# An antibody Fv against a Sphingomonas DUF433 protein

The target is a DUF433 domain-containing protein from Sphingomonas.

Target sequence: MTAPDRTPWDGIIVTDPDVCFGKVRIAGTRMYVDHLLEFIEYGGSIDSYLADYSHITRAQLQAALGFTRDLVAAKRNKLKGELRHG

Starting Fv, numbered sequentially along each chain: VH: QVQLQESGPGLVKPSETLSLTCTVSGGSIFFHASSWVRQPPGKGLEWIGYIQPPRSSGYNPSLKSRLTISVDMSKSQFSLTLSSATAADTAVYYCARDNPSLNTAAVAYWGQGTLVTVSS VL: DIVMTQSPLSLPVTPGEPASISCRSSQSLLLDKDIHLLAWYLQKPGQSPQLLIYLASNRASGVPDRFSGSGSGTDFTLKISRVEAEDVGVYYCMQDLQDSYTFGQGTRLEIK

In silico complex, binder last:
């Protein structure tokens, strides 16, 4: 078996089908990445989030955002590849 | 202090819709997991479902087909409807909310509970 | 759904003596590392449930230190080092590993 591609998020942003119905979360927590994005979408700030979710570190929250950025970049690159071939 | 209060009719006729509202004071429902739990008289606790505004929810699979949980953020309320009520739905209904600092969905704040009887 | 099984279901205790309640889950409650998503609640007569223990071993605010939780994987225990009259009620374990949360059947603690 070949080793999977590594990302900066390995071990920090996780999913497990047996945990939280497989939702994407910060490792060691039940914090779903999409819930963080909704918090910001509805006007929440990083500082107010960290004040409420005191078990979450700034680094973990920044990792969730970086993971999301990389997903957007991967989607864009797939789209460009499809247009070239199609 | 976060306080929760259930309200709604205490008597529901069979086949009609059971409907309850929870009002949250002393705290916000925005981004908090707010749950309904019920307890038939003399029996154990049964989780019904949660809503975590604005768009996240989870429902007990055995109730899912009859169940809606909704939120009114302007009134700081969340609500439960359970259609096609039967006598098996007779229970004390509790609303409850998480404490986000605990790294768990375990509900930390509970309402007083309200008995709903389903009877002709 | 994750099935939660408690034992015993009825627990008569002499005041001042220890008590122990077991909870077994149908699958591991391990979140990550050594974190287990298991909670314990007490429902005193005529009252709403109250959170006692979260993450298997952490006492909730205001809970006396005579209560302790332990366990891992599928096997968990709530201990009361010295039972007091105010500890009477029904104890429930609950899992929040899946978003379809489930309770144990309850353990009724009574004073002999």
């Amino acid at each position: 078996m070949t080793a999977p591609d590594r990302t900066p998020w390995d071990g920090i942003i996780v999913t497990d089908p047996d945990v939280c119905f497989g939702k994407v979360r910060i490792a060691g927590t039940r914090m779903y990445v999409d819930h963080l994005l909704e918090f910001i979408e509805y006007g929440g700030s990083i500082d107010s989030y960290l004040a409420d979710y005191s078990h979450i570190t700034r680094a973990q929250l920044q990792a969730a955002l970086g993971f999301t950025r990389d997903l957007v970049a991967a989607k864009r690159n797939k789209l460009k590849g499809e247009l070239r071939h199609g | 202090q976060v306080q929760l209060q259930e309200s709604g009719p205490g008597l529901v006729k069979p086949s009609e819709t059971l409907s309850l509202t929870c009002t949250v004071s002393g705290g916000s429902i925005f981004f908090h997991a707010s749950s309904w739990v019920r307890q038939p008289p003399g029996k154990g606790l049964e989780w019904i479902g949660y809503i975590q505004p604005p768009r996240s929810s989870g429902y007990n699979p055995s109730l899912k087909s009859r169940l809606t949980i909704s939120v009114d953020m302007s009134k700081s309320q969340f609500s439960l409807t359970l259609s096609s009520a039967t006598a098996a739905d007779t229970a004390v209904y509790y609303c409850a909310r998480d404490n986000p600092s605990l790294n768990t969905a375990a509900v930390a704040y509970w309402g007083q509970g309200t008995l709903v009887t389903v009877s002709s | 759904d994750i099935v939660m099984t408690q034992s015993p279901l009825s627990l008569p205790v002499t005041p001042g003596e220890p008590a122990s309640i077991s909870c077994r889950s149908s699958q591991s409650l391990l979140l990550d590392k050594d974190i287990h998503l298991l909670a314990w609640y007490l429902q005193k007569p005529g009252q709403s449930p109250q959170l006692l223990i979260y993450l298997a071993s952490n006492r909730a605010s205001g809970v006396p230190d005579r209560f302790s939780g332990s366990g891992s994987g599928t096997d968990f225990t709530l201990k009361i080092s010295r039972v007091e009259a105010e500890d009477v009620g029904v104890y429930y374990c609950m899992q929040d590993l899946q978003d379809s949360y489930t309770f144990g059947q309850g353990t009724r603690l009574e004073i002999k």

All structures and outcomes here are computed, so every gain or loss is a prediction and not a measured affinity.

## The target's R30 loop and its H35–Y42 helix

The first design combines heavy T104E in CDR-H3 with light L37A in CDR-L1. The threonine only grazes target R30, while the leucine packs against it. The pair is predicted to impair binding, and no reliable pose emerges. A glutamate might seem a natural partner for arginine, but alanine gives up the leucine's packing surface, and the two effects cannot be separated.

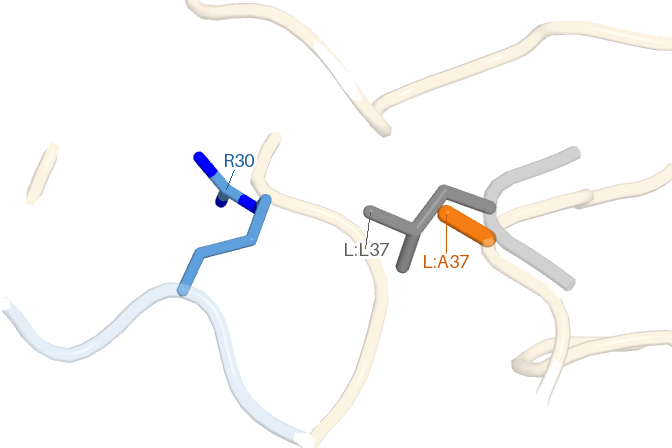
Light L37A beside target R30, with the old side chain gray, the new one orange and the target blue, as in all the close-ups. Only one of the repeated predictions is pictured each time, with dashes for its possible hydrogen bonds; some don't hold up in repeat predictions, and the text doesn't count them.

Heavy F31M changes a CDR-H1 phenylalanine that rests on target H35, E38 and F39 and hydrogen-bonds through its backbone to target Y53. Predicted binding is essentially unchanged, so the parent sequence stays. Methionine keeps these contacts, although light D96 loses its salt bridge to target R30. The site appears to accept a flexible hydrophobic chain in place of a ring.

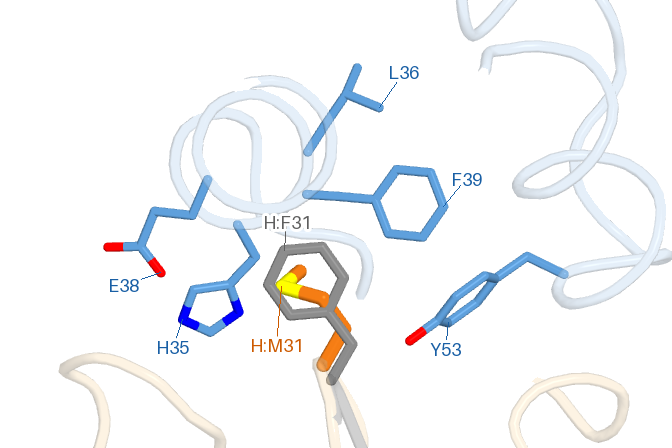
Heavy F31M among target H35, E38, F39 and Y53.

Light L31E comes with light D99M. The CDR-L1 leucine lies across target R25, G28 and T29; the CDR-L3 aspartate packs on target F21, forms salt bridges with K23 and R30, and hydrogen-bonds to Y32. The result is a large predicted loss, with no dependable placement of the Fv. Methionine cannot replace the aspartate's charge pairing, and glutamate puts a charge at a packing site; either could be costly.

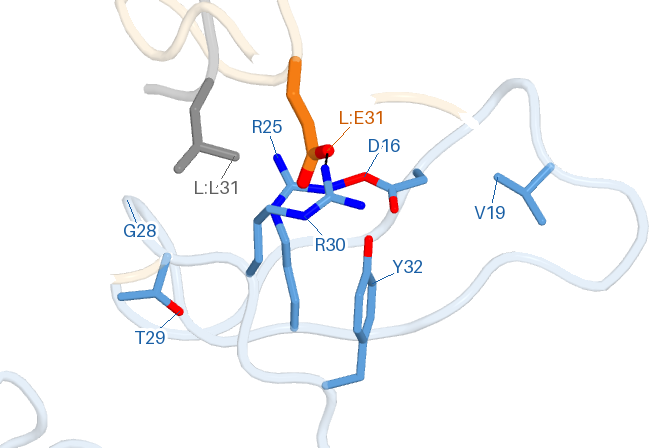
Light L31E near target R25, G28, T29 and R30.

The next design pairs light L31A with light S100Y, replacing the same leucine and a CDR-L3 serine that touches target F21. It is predicted to impair binding and gives no trustworthy pose. Alanine may be too short to cover the target loop, or tyrosine too bulky for the serine's place.

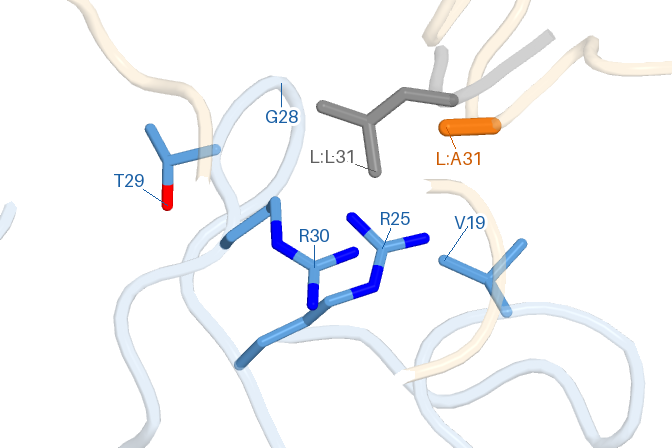
Light L31A facing target R25, G28 and T29.

Heavy P54M replaces a CDR-H2 proline that sits against target E38 and Y42. This swap alone brings a predicted loss, and the binding geometry is uncertain. Proline restricts the backbone as well as providing a compact surface, so methionine may loosen the loop.

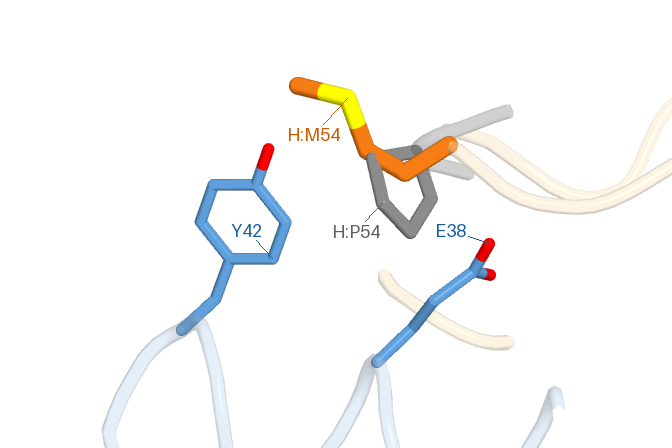
Heavy P54M next to target E38 and Y42.

## The heavy chain at target D52 and H35

Heavy H32K and heavy S101A arrive together. The CDR-H1 histidine has no consistent target contact, and the CDR-H3 serine merely brushes target D52, S54 and H55. The design is predicted to improve binding and becomes the parent sequence. Heavy K32 packs against target D52 and forms a salt bridge with it, while heavy A101 makes a backbone-to-backbone hydrogen bond to the same residue. Engaging this aspartate from both loops plausibly outweighs the loss of the light D96 salt bridge to target R30, though neither swap can claim the gain alone.

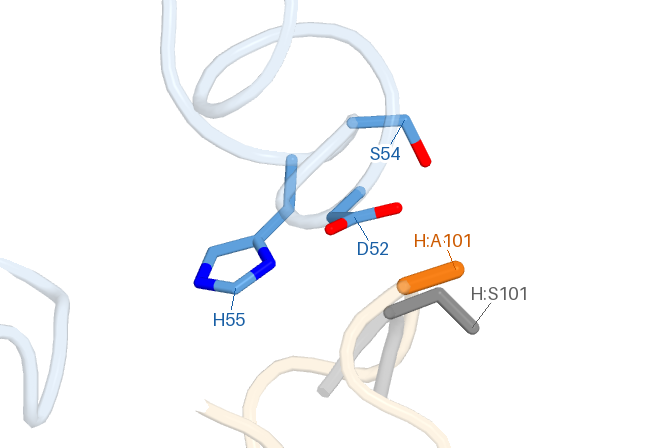
Heavy S101A beside target D52, S54 and H55.

Heavy F31M returns, now with heavy Q52Y in CDR-H2. In this parent sequence the phenylalanine packs on target H35, F39, Y49 and Y53, and the glutamine hydrogen-bonds to target Y53. A predicted gain follows, and both swaps are carried forward. Heavy Y52 packs on target H35, and heavy M31 on H35, E38 and F39. Heavy F30 reaches target G44 and the light D96 salt bridge returns, while heavy P54, R55 and S56 give up some helix contacts. The earlier neutrality of F31M points toward the tyrosine's broad ring as the cause, but that comparison used a different parent sequence.

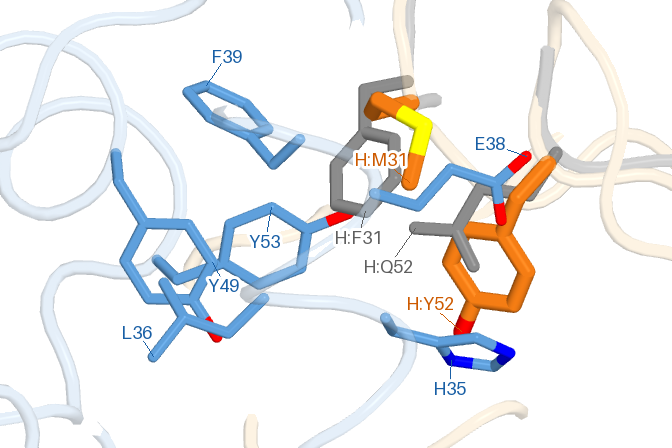
Heavy F31M and Q52Y around target H35, E38, F39 and Y53.

## CDR-H3 and CDR-H1 between target R30 and D52

Heavy A105Q lengthens a CDR-H3 alanine that packs on target R30. Predicted binding holds about level, and the swap is not kept. Glutamine preserves the packing without adding a hydrogen bond, and heavy A101 loses its backbone bond to target H55. There seems to be room here, but little reward for filling it this way.

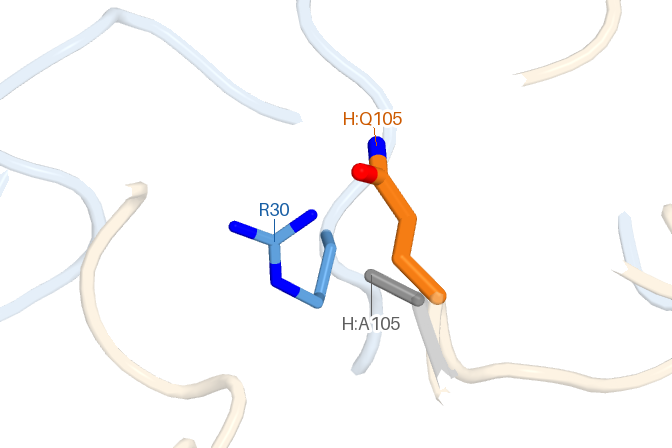
Heavy A105Q against target R30.

Another design joins heavy K32S to light I35L. The lysine pairs with target D52, and the CDR-L1 isoleucine packs on target G28. Together the swaps are predicted to impair binding. Light L35 still meets G28, whereas heavy S32 loses D52 and only skims target Y53. Heavy M31 also slips off target H35 and E38. The missing salt bridge is the likelier cause, although the leucine may contribute.

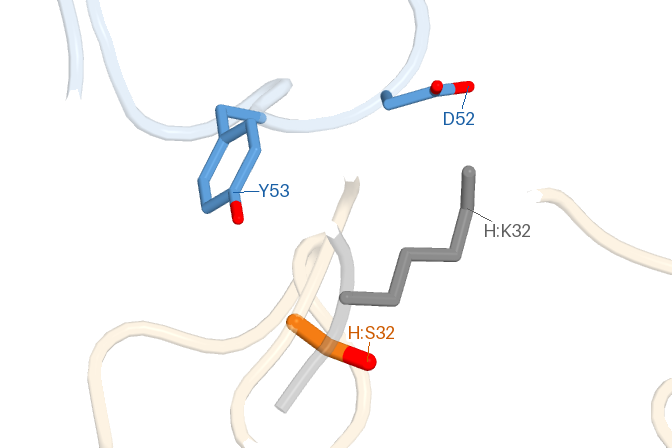
Heavy K32S near target D52 and Y53.

Heavy A105K puts a positive charge where alanine touches target R30. The prediction shows no appreciable change, and the parent sequence stands. Lysine packs on the arginine despite their like charges, while heavy A101 and N103 lose hydrogen bonds to target H55 and R30, respectively. The contacts do not explain why this costs so little.

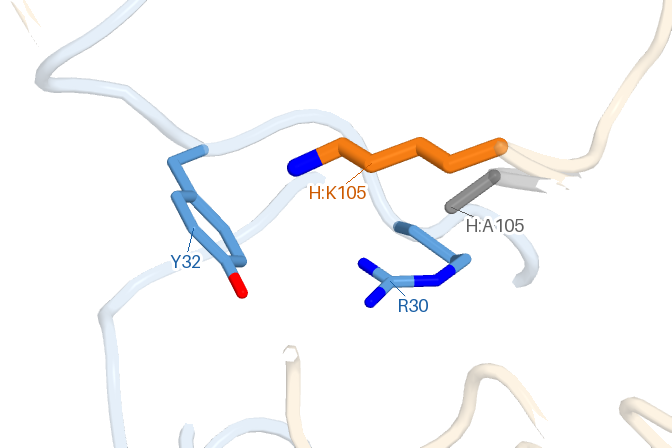
Heavy A105K beside target R30 and Y32.

Heavy A101Q replaces the alanine whose backbone bonds to target D52 and H55. This too is neutral in the prediction and is set aside. Glutamine hydrogen-bonds to target S54 and the backbone of A51 and D52, but the alanine's bonds disappear, as does the bond from heavy N103 to target R30. One polar network seems to be traded for another of similar value.

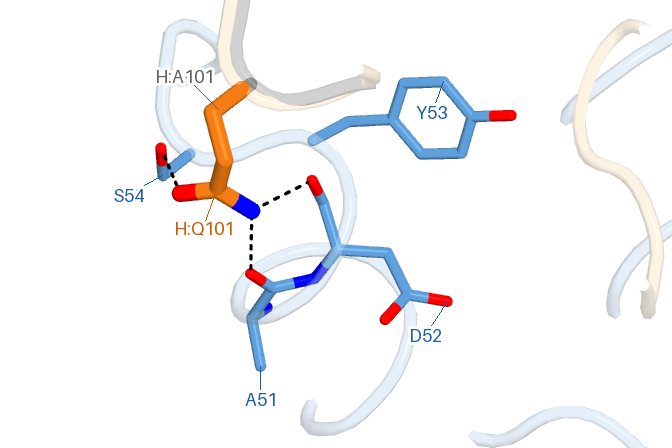
Heavy A101Q among target A51, D52, Y53 and S54.

## The target helix and its flanking loops

Heavy P53S changes a CDR-H2 proline with no persistent target contact. It is predicted to improve binding and enters the parent sequence. The serine hydrogen-bonds to target E38, and heavy Y52 gains a bond to the backbone of target H35. Heavy M31 shifts from target H35 and E38 toward Y42, on which heavy R55 no longer packs. A small hydroxyl suits the carboxylate, and removing this proline may also let the loop settle against the helix.

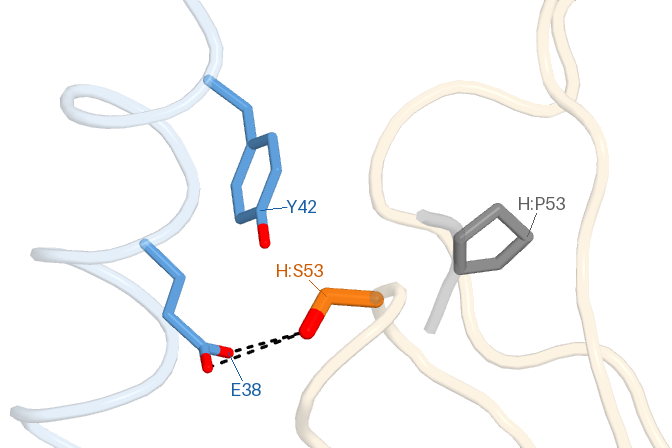
Heavy P53S next to target E38 and Y42.

Heavy F30T is combined with light L31I. The CDR-H1 phenylalanine covers target F39, Y42 and G44, and the leucine covers target R25, G28 and T29. The outcome is a predicted loss. Threonine makes no lasting contact, and heavy R55 loses its hydrogen bond to target Y42. Isoleucine keeps target T29 but exchanges R25 and G28 for V19. Both the lost aromatic surface and the altered branching could matter.

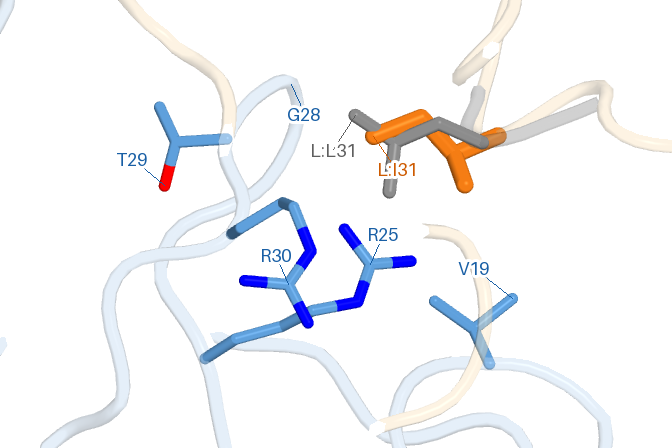
Light L31I near target V19, R25, G28 and T29.

Heavy Y52H and light L31T replace the tyrosine that packs and hydrogen-bonds at target H35, and the leucine on the target's R25–T29 stretch. This design is predicted to impair binding. Histidine retains the packing but not the bond, and threonine loses steady contact with the target. Heavy M31 moves back toward target H35 and E38, while heavy R55 and S56 lose bonds to Y42 and E38. Both replacements may simply be too short.

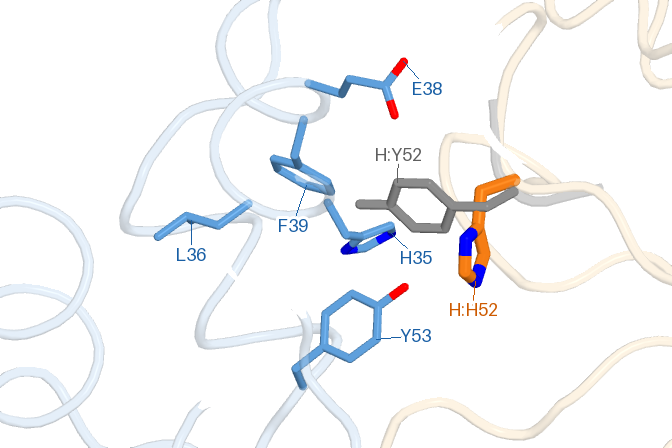
Heavy Y52H facing target H35, E38 and Y53.

Heavy L102P alters a CDR-H3 leucine that scarcely reaches target H55. A predicted loss results. Proline's own contact is just as marginal, but heavy A101 loses its backbone bonds to target D52 and H55, and heavy P100 stops packing on D52. The proline probably distorts the backbone that positions its neighbours.

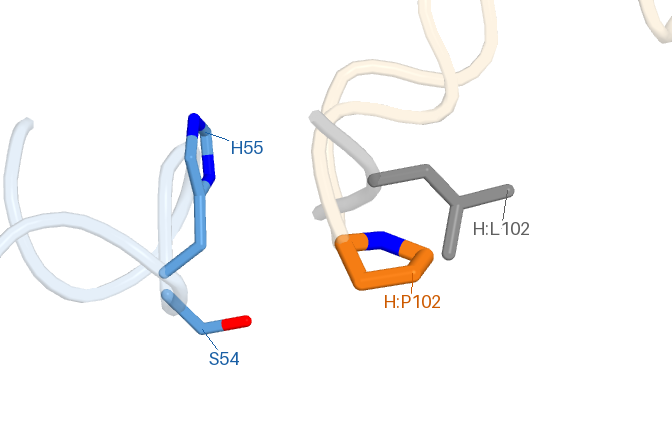
Heavy L102P beside target S54 and H55.

Heavy S53N accompanies heavy L102S, changing the serine bonded to target E38 and the leucine near target H55. The combination is predicted to impair binding. Asparagine keeps the E38 bond and adds packing on target Y42, and heavy S102 remains peripheral. However, heavy Y52 loses its bond to target H35, and both heavy A105 packing and the light D96 salt bridge at target R30 vanish. Either swap may disturb the set of its loop.

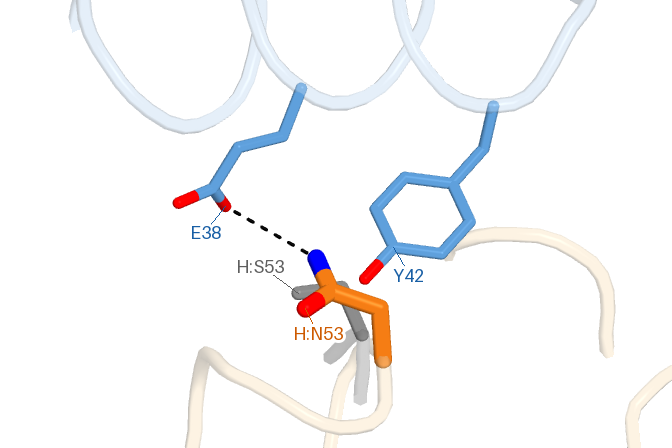
Heavy S53N against target E38 and Y42.

Heavy Y52R is paired with heavy A105E, replacing the tyrosine at target H35 and the alanine at target R30. The design shows a predicted loss. Glutamate forms a salt bridge with R30, and arginine packs on H35 and bonds to target Y53. Yet the arginine also brings a like charge near R30 and lacks the tyrosine's bond to the H35 backbone. Since heavy position 105 tolerates glutamine and lysine, the arginine is the stronger suspect, though neither swap is tested alone.

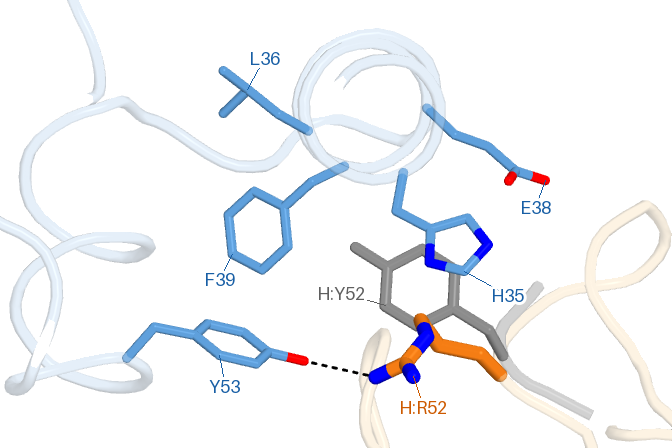
Heavy Y52R among target H35, E38, F39 and Y53.

## The assembled interface

The best design carries heavy F31M, H32K, Q52Y, P53S and S101A, with the light chain unchanged. It shows a large predicted gain over the start, and its interface is confidently modelled.

Final sequence: VH: QVQLQESGPGLVKPSETLSLTCTVSGGSIFMKASSWVRQPPGKGLEWIGYIYSPRSSGYNPSLKSRLTISVDMSKSQFSLTLSSATAADTAVYYCARDNPALNTAAVAYWGQGTLVTVSS VL: DIVMTQSPLSLPVTPGEPASISCRSSQSLLLDKDIHLLAWYLQKPGQSPQLLIYLASNRASGVPDRFSGSGSGTDFTLKISRVEAEDVGVYYCMQDLQDSYTFGQGTRLEIK

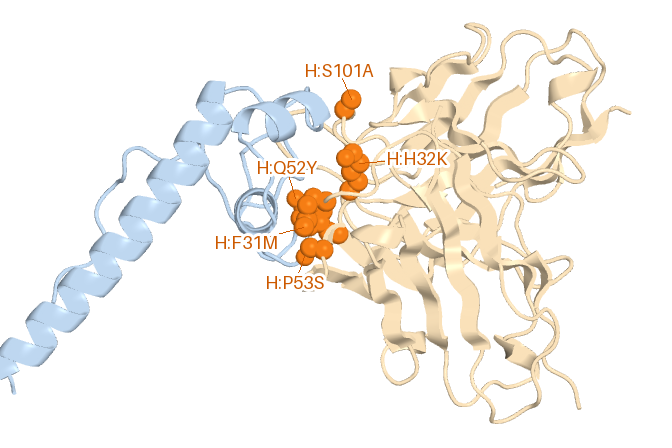
The whole final complex, with the target pale blue, the binder pale orange and side chains that differ from the start as orange spheres.

## What this target wants

Along the target helix, the predictions favor an aromatic heavy F30 over F39 and Y42, a sizeable hydrophobic residue at heavy 31, and heavy Y52 against H35. Target E38 suits the small hydroxyls of heavy S53 and S56, while heavy R55 pairs with target E41. At target D52, they favor heavy K32 together with a CDR-H3 shaped to hydrogen-bond there, with alanine or glutamine at heavy 101.

The target's loops appear to want the existing light chain: acidic D32 for target R25, acidic D96 and D99 for target R30, L31 and L37 for packing, and CDR-L3 against target V19–F21. Heavy N103 adds bonds to the loop backbone. Every design that replaces light L31 is a predicted loss, though each includes a second swap.

The predictions argue against methionine at heavy 54 and proline at heavy 102 and, less directly, against shrinking the packing residues, removing the charge at light 99 or putting arginine at heavy 52. Heavy 105 tolerates longer side chains without predicted benefit. New contacts appear to help only when the surrounding loops keep enough of their own.